Substitutions in a minibinder against a Streptosporangiales SCP2 domain

A methionine on one of the target's helices sat at the heart of this site, near a second helix carrying two more methionines. The target was an SCP2 domain-containing protein from Streptosporangiales, and the binder was a 65-residue, three-helix miniprotein. All structures and binding outcomes here were computed, and none was measured.

Target sequence: MGETLPPDHDNAEQLRGMLHAVGTPDELRQLLEAPGVDDAVITQFVQTVGVDDVLDRVFTLMGTRFIPEKAGKDGGSVQWNIDTPEGVRTYHLLIAGGTAQGRRGAPDKAKVTLGMSLPNLLRLCAGRLNGVTGVMTGKIKISGDMMFGAKMQGWFDYS

Starting binder: MKKLKKILKMMLDILDEIYDNGEFPEEKLMSFFKYLKGLSEKEKKEVQKLAEKVVKKYEKLKKKQ

Here is the predicted structure of the unmutated complex.
């Protein structure tokens, strides 16, 4: 039997510390690929840490992985609707002026809107869910400027 | 149905570019998304079911070689 145990009463702070120590997609990937980790384990982990804290971290780190040279002059606000057990959480990523900035809430005008489960968001950020195949299979729902959505995955560093 | 056969070919062409060439197949994706927009909601759901099977099988074959 693996040593992956359910959280106990002290694990939330330890897990939160581990999450905040994750700064790269590779480190995220290692957490997601640990033995016994599936959607349920991921969801329970995120709920133990705090859904909003995890998502704030994800969208902050996403911005730090942006490669302005690959986006060129393309830009706009990307809306992200993330399905969680506590309801849908909406964030947006503002891509402008050589930066990508994550923020809570819907933008004034979304160029593209992406929808996905919280585990699939983490897999996408870890480079384990391909954005194109995610859309093909319905794991990622996309509306608006779909080509912009497809191109933007190439503007981020997954190393 | 003719629509499913066409979309299957489009999917396979896109997957070949992604996994074999390592390039972003912009024109093929444009055609694919444009074609999807012309489908009914029922047809889009059928395409998603097909895509789940195709992508799973395709990735399995590429990883085993």
């Amino acid at each position: 039997m693996g040593e992956t145990l359910p959280p106990d009463h002290d694990n939330a702070e330890q897990l939160r510390g581990m999450l905040h120590a994750v700064g790269t997609p590779d480190e995220l990937r290692q957490l997601l690929e640990a033995p016994g980790v599936d959607d349920a384990v991921i969801t329970q982990f995120v709920q133990t840490v705090g859904v909003d804290d995890v998502l704030d971290r994800v969208f902050t780190l996403m911005g730090t992985r942006f490669i302005p040279e690959k986006a060129g002059k393309d830009g706009g606000s990307v809306q992200w609707n993330i399905d969680t057990p506590e309801g849908v959480r909406t964030y947006h990523l503002l891509i402008a002026g050589g930066t990508a900035q994550g923020r809570r809430g819907a933008p004034d005008k979304a160029k593209v809107t992406l929808g996905m489960s919280l585990p699939n968001l983490l897999r996408l950020c870890a480079g384990r869910l391909n954005g194109v195949t995610g859309v093909m299979t319905g794991k990622i729902k996309i509306s608006g400027d779909m080509m912009f959505g497809a191109k933007m995955q190439g503007w981020f560093d997954y190393s | 149905m003719k629509k499913l056969k066409k979309i299957l070919k489009m999917m396979l062409d896109i997957l070949d570019e992604i996994y074999d060439n390592g390039e972003f197949p912009e024109e093929k994706l444009m055609s694919f998304f444009k074609y999807l927009k012309g489908l009914s909601e029922k047809e889009k759901k059928e395409v998603q079911k097909l895509a789940e099977k195709v992508v799973k099988k395709y990735e399995k074959l590429k990883k085993k070689q």

Residues numbered 130 and up belong to the target, and lower numbers to the binder. In the starting model, I14 and F32 lay against that central methionine, M136, while F24, E26, M30 and F33 covered the helix bearing M146 and M147. Each variant was built on the working design, meaning the best one so far, and compared with it.

1. Against the starting design, I14F with I18V and E59D likely lost on binding by a wide margin. In helix 1, I14 had touched M136 and I18 had touched V132, while E59 in helix 3 only grazed T133. The variant could not be placed reliably, so crowding by the new ring was only a guess.

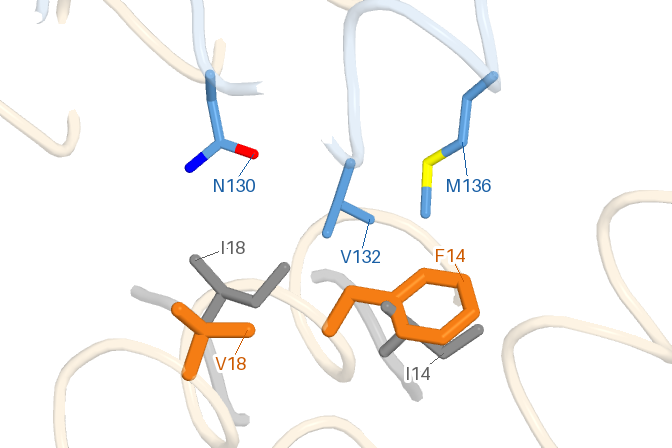
I14F and I18V near target N130, V132 and M136, with old side chains gray, new ones orange and target residues blue. Dashes in these pictures mark polar contacts in a single prediction; a bond that most other predictions lack is treated as absent in the text.

2. Carrying L29Y and F32M, the binder was predicted to form a much weaker interaction. These helix 2 positions had rested on V132 and M136, respectively. No dependable pose emerged, but a bulky tyrosine and a flexible methionine may have fitted those nonpolar surfaces less well.

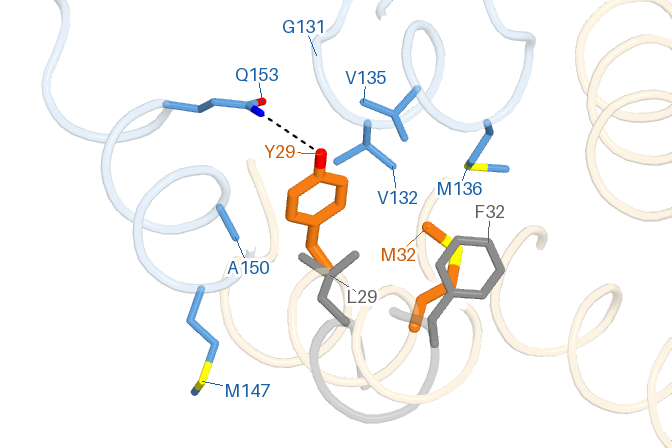
L29Y and F32M beside target V132, V135, M136 and M147.

3. The sequence containing Y19R and F32W was predicted to bind more loosely. Y19 in helix 1 had scarcely reached T133, whereas F32 had leaned on M136. The new pose was uncertain, though this result and the previous one were consistent with phenylalanine's shape suiting position 32.

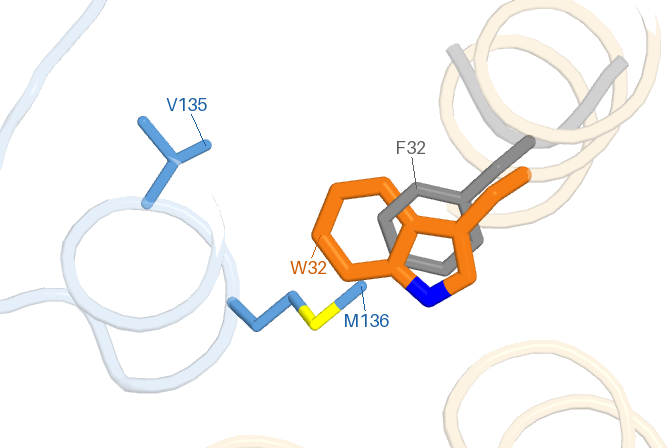
F32W next to target V135 and M136.

4. Against the working design, F33W with E59N likely lost on binding. F33, in helix 2, had sat against M146, M147 and A150, while E59 was peripheral. Tryptophan may have been too large there, but no trustworthy pose was available to check.

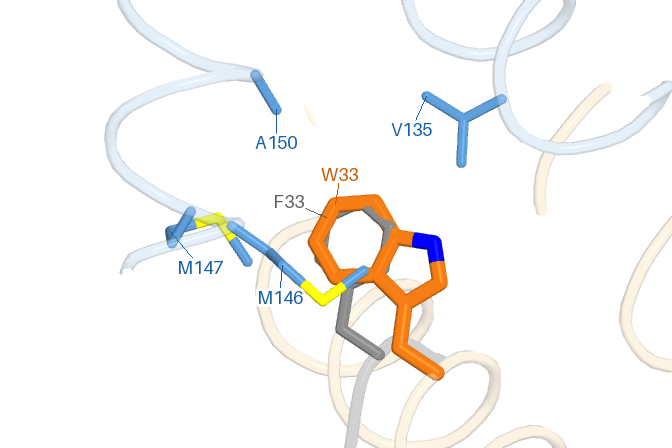
F33W among target V135, M146, M147 and A150.

5. With L15S and I18F, the modelled interaction was weaker. L15 in helix 1 had brushed T133, and I18 had met V132. Serine removed hydrophobic surface and phenylalanine added bulk, but the unresolved pose left the cause open.

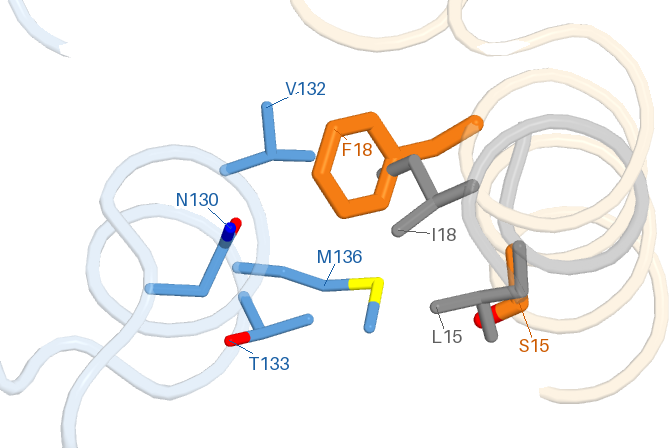
I18F and L15S near target N130, V132, T133 and M136.

6. The sequence containing I18Q, M30A and Q48Y was predicted to bind more tightly and became the working design. Q18 kept the V132 contact and added a hydrogen bond to N130, while A30 largely gave up the methionine's contact with M147. In helix 3, Q48 had touched G138, but Y48 spread across M136, T137 and G138, plausibly because a flat ring can lie close over a glycine. L15 also reached M136. No single substitution could be credited.

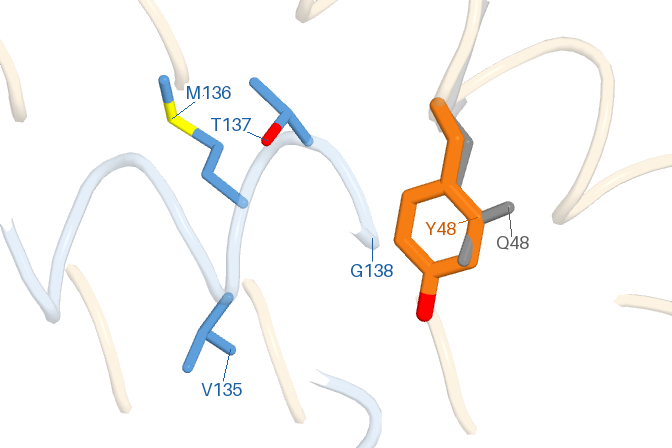
Q48Y beside target M136, T137 and G138.

7. Against the working design, Y35K with A51G likely won on binding by a wide margin, and both were kept. Position 35 in helix 2 had no lasting target contact either way, and G51 in helix 3 only skimmed M136 and T137, where alanine had packed. Elsewhere, K37 gained M146, Y48 traded M136 for K141, and Q18 lost its hydrogen bond. Removing a methyl group may have let the binder settle differently, but the contacts did not explain so large a gain.

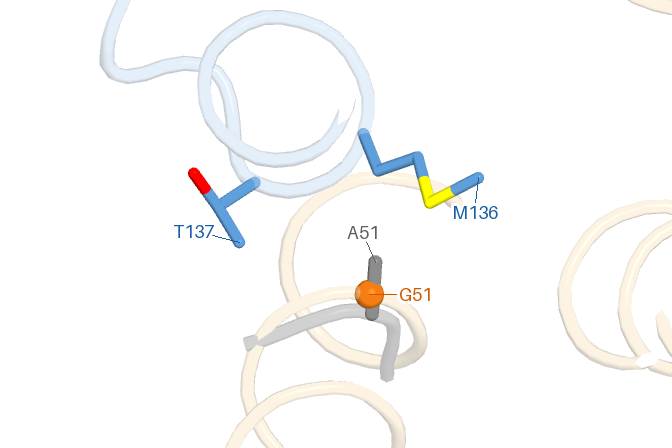
A51G facing target M136 and T137.

8. Carrying L15E, F24M and F33G, the binder was expected to interact far more weakly. L15 had contacted M136, the loop residue F24 had covered M147, A150 and K151, and F33 had covered M146, M147 and A150. No credible pose remained. Losing two rings and putting a charge beside methionine probably stripped away much of the hydrophobic fit.

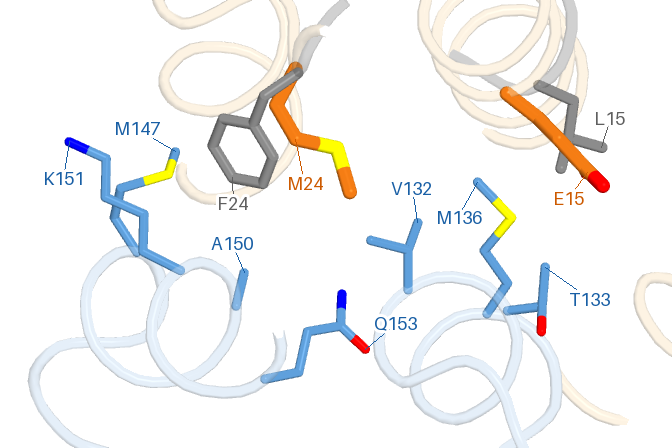
F24M and L15E laid onto the earlier design's pose, near target M136, M147, A150 and K151.

9. The sequence containing L15I and K37F was predicted to bind more loosely. I15 still met M136. In helix 2, F37 kept M146 and added V135 and I142, but could not make lysine's hydrogen bond to the G144 backbone. E26 also lost its salt bridge to K151, and both it and F24 left M147. The added hydrophobic contact apparently did not pay for the rearrangement.

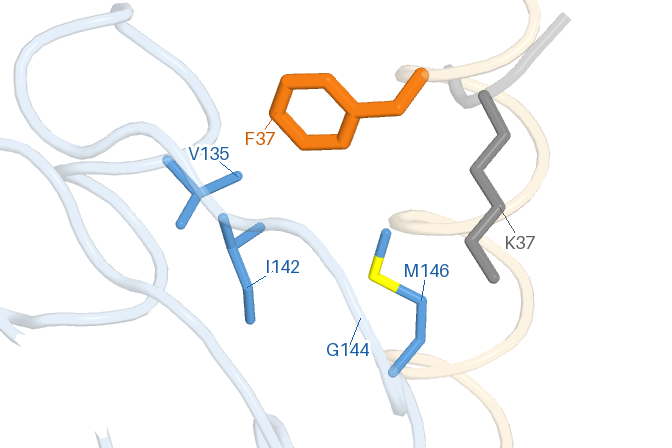
K37F near target V135, I142, G144 and M146.

10. Against the working design, I14E with L36R likely lost heavily on binding. I14 had lain against M136, and L36 in helix 2 had just grazed V135. The complex could not be modelled with confidence. Both substitutions put charge beside nonpolar residues, which could have harmed the interface or the binder's own fold.

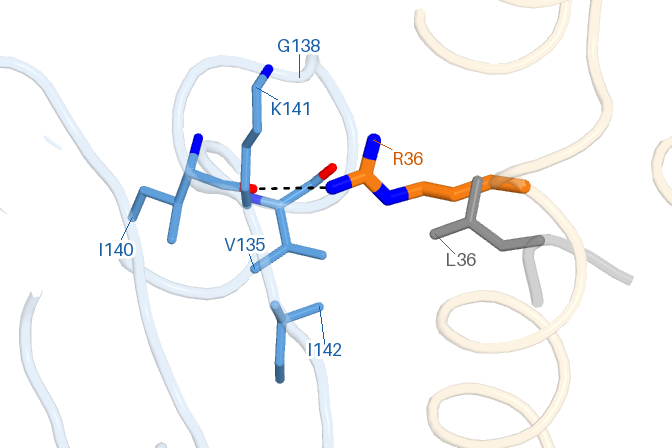
L36R near target V135, G138, I140 and I142.

11. With L29F, F33W and V55Y, the predicted interaction was much weaker. F29 added M146 and A150 to leucine's contacts with V132 and M147, and W33 moved from M147 and A150 toward V135 and I142. In helix 3, Y55 kept T133 but lost T137. The binder shifted, with I7 and L8 replacing I14 and L15 on M136, suggesting that the larger side chains did not fit the earlier arrangement.

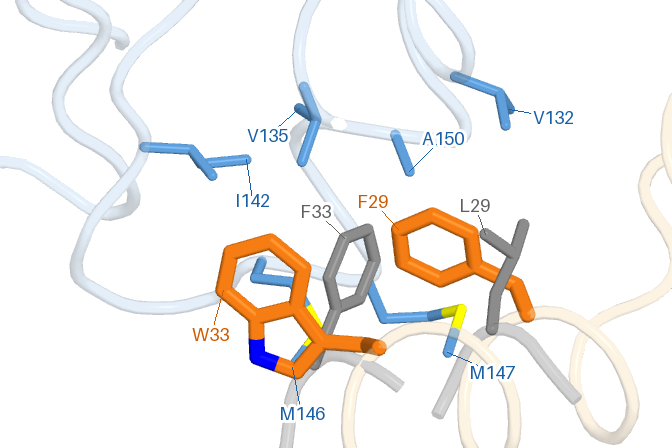
F33W and L29F among target V132, V135, I142, M146, M147 and A150.

12. The sequence containing E52Y and V55H was predicted to bind far more loosely. Both original helix 3 residues had packed against T137. Y52 hardly reached it, and H55 retained only T133, so the rings seemed less able to nestle against this threonine.

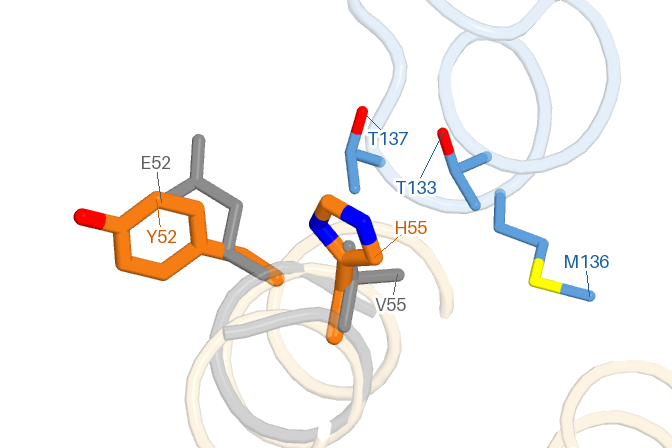
V55H and E52Y opposite target T133, M136 and T137.

13. Against the working design, L29I with K37E likely won on binding, and the pair was carried forward. I29 kept V132 and exchanged M147 for A150. E37 stayed on M146 without the G144 hydrogen bond, so that bond was evidently dispensable. A30 gained M147, and F24 moved from M147, A150 and K151 to N130 and V132. Isoleucine's branching may have suited this repacking, though neither substitution was tested alone.

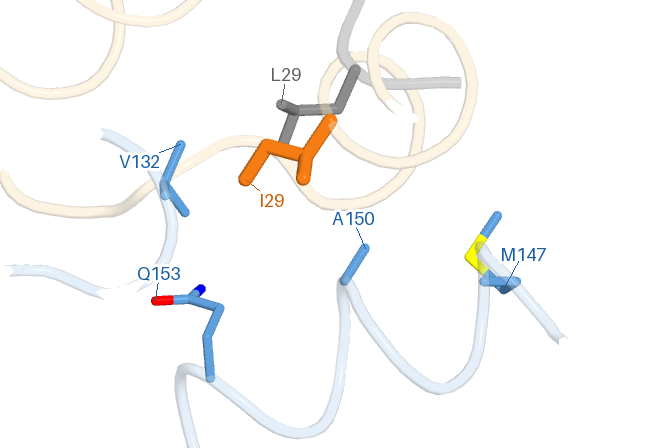
L29I between target V132, M147, A150 and Q153.

14. Carrying A30G and Y48L, the binder had a much weaker computed interaction. A30 had packed against M146 and M147, which glycine only skimmed. L48 kept T137 and G138 but swapped K141 for M136, and E52 lost a salt bridge to K139. Either the missing methyl group or the missing ring could have been responsible.

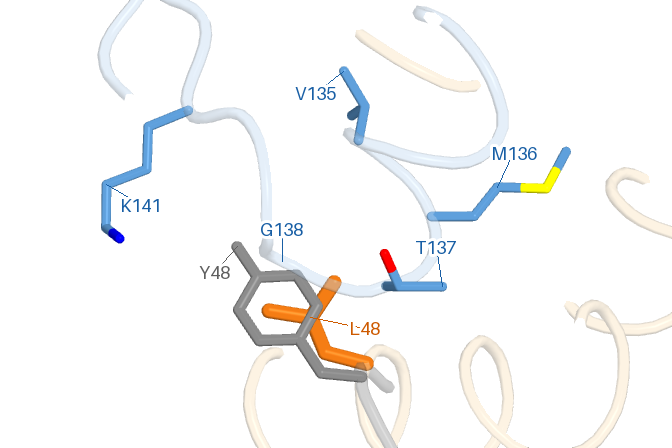
Y48L beside target M136, T137, G138 and K141.

15. The sequence containing L15I, E26W and F33Y was predicted to bind more loosely. I15 stayed on M136, and W26 in helix 2 added A150 to its K151 contact. Y33 kept phenylalanine's contacts with V135, I142, M146 and A150 and hydrogen-bonded to Q153, while F24 left N130 and V55 left M136. The contacts gave no clear explanation, although burying a hydroxyl may have cost more than its bond returned.

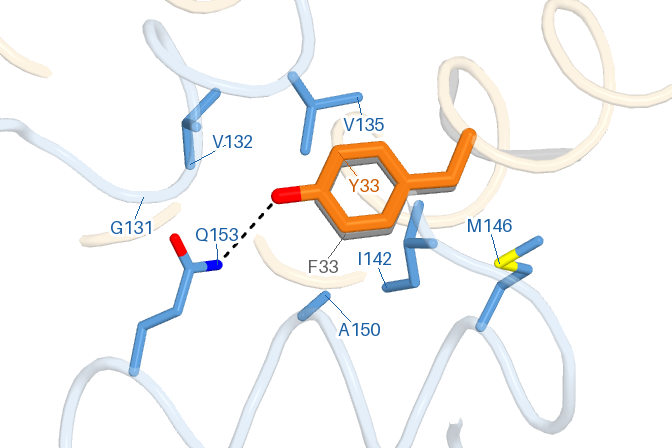
F33Y among target V135, I142, M146, A150 and Q153.

16. Against the working design, E26D with F33R likely lost badly on binding. The shorter D26 left K151 for M146 and M147. R33 kept V135 and I142 but lost M146 and A150, and Q18 regained its hydrogen bond to N130. Placing two charges against this hydrophobic patch was the probable penalty.

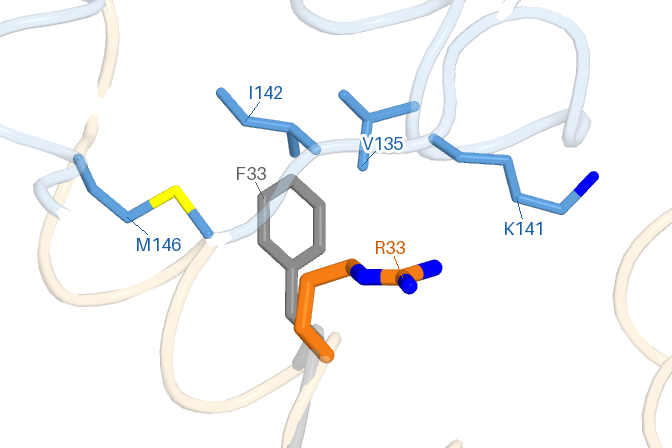
F33R near target V135, K141, I142 and M146, with the old binder laid onto the new pose.

The best design overall was variant 13, carrying I18Q, L29I, M30A, Y35K, K37E, Q48Y and A51G. It had a confidently modelled interface and was predicted to bind far better than the start.

Final binder: MKKLKKILKMMLDILDEQYDNGEFPEEKIASFFKKLEGLSEKEKKEVYKLGEKVVKKYEKLKKKQ

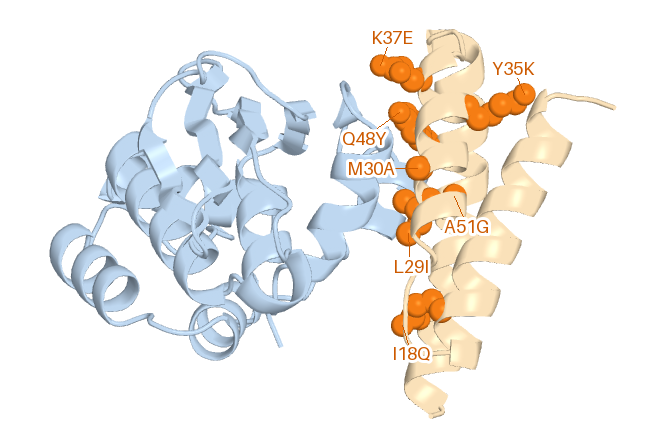
The final complex, with the target pale blue, the binder pale orange and side chains that differ from the start as orange spheres.

The predictions favored a closely fitted hydrophobic interface, though every variant combined substitutions, so preferences at single positions remained inferences. Target M136 was best surrounded by the nonpolar M11, I14, L15, F32 and V55. The patch formed by V135, I142, M146 and A150 favored phenylalanine at 33, with a branched aliphatic residue at 29 and a small alanine at 30. F24 covered N130 and V132. Along T137, G138 and K141, the favored arrangement had tyrosine at 48, with glycine at 51 and a compact valine at 55 nearby. Charged residues suited the rim, where E26 met K151, E37 met M146 and E52 paired with K139.

The predictions argued against charges at 14, 15, 33 or 36, rings at 29, 52 or 55, and replacing F32 or F33. Extra contacts or hydrogen bonds alone did not reliably improve predicted binding.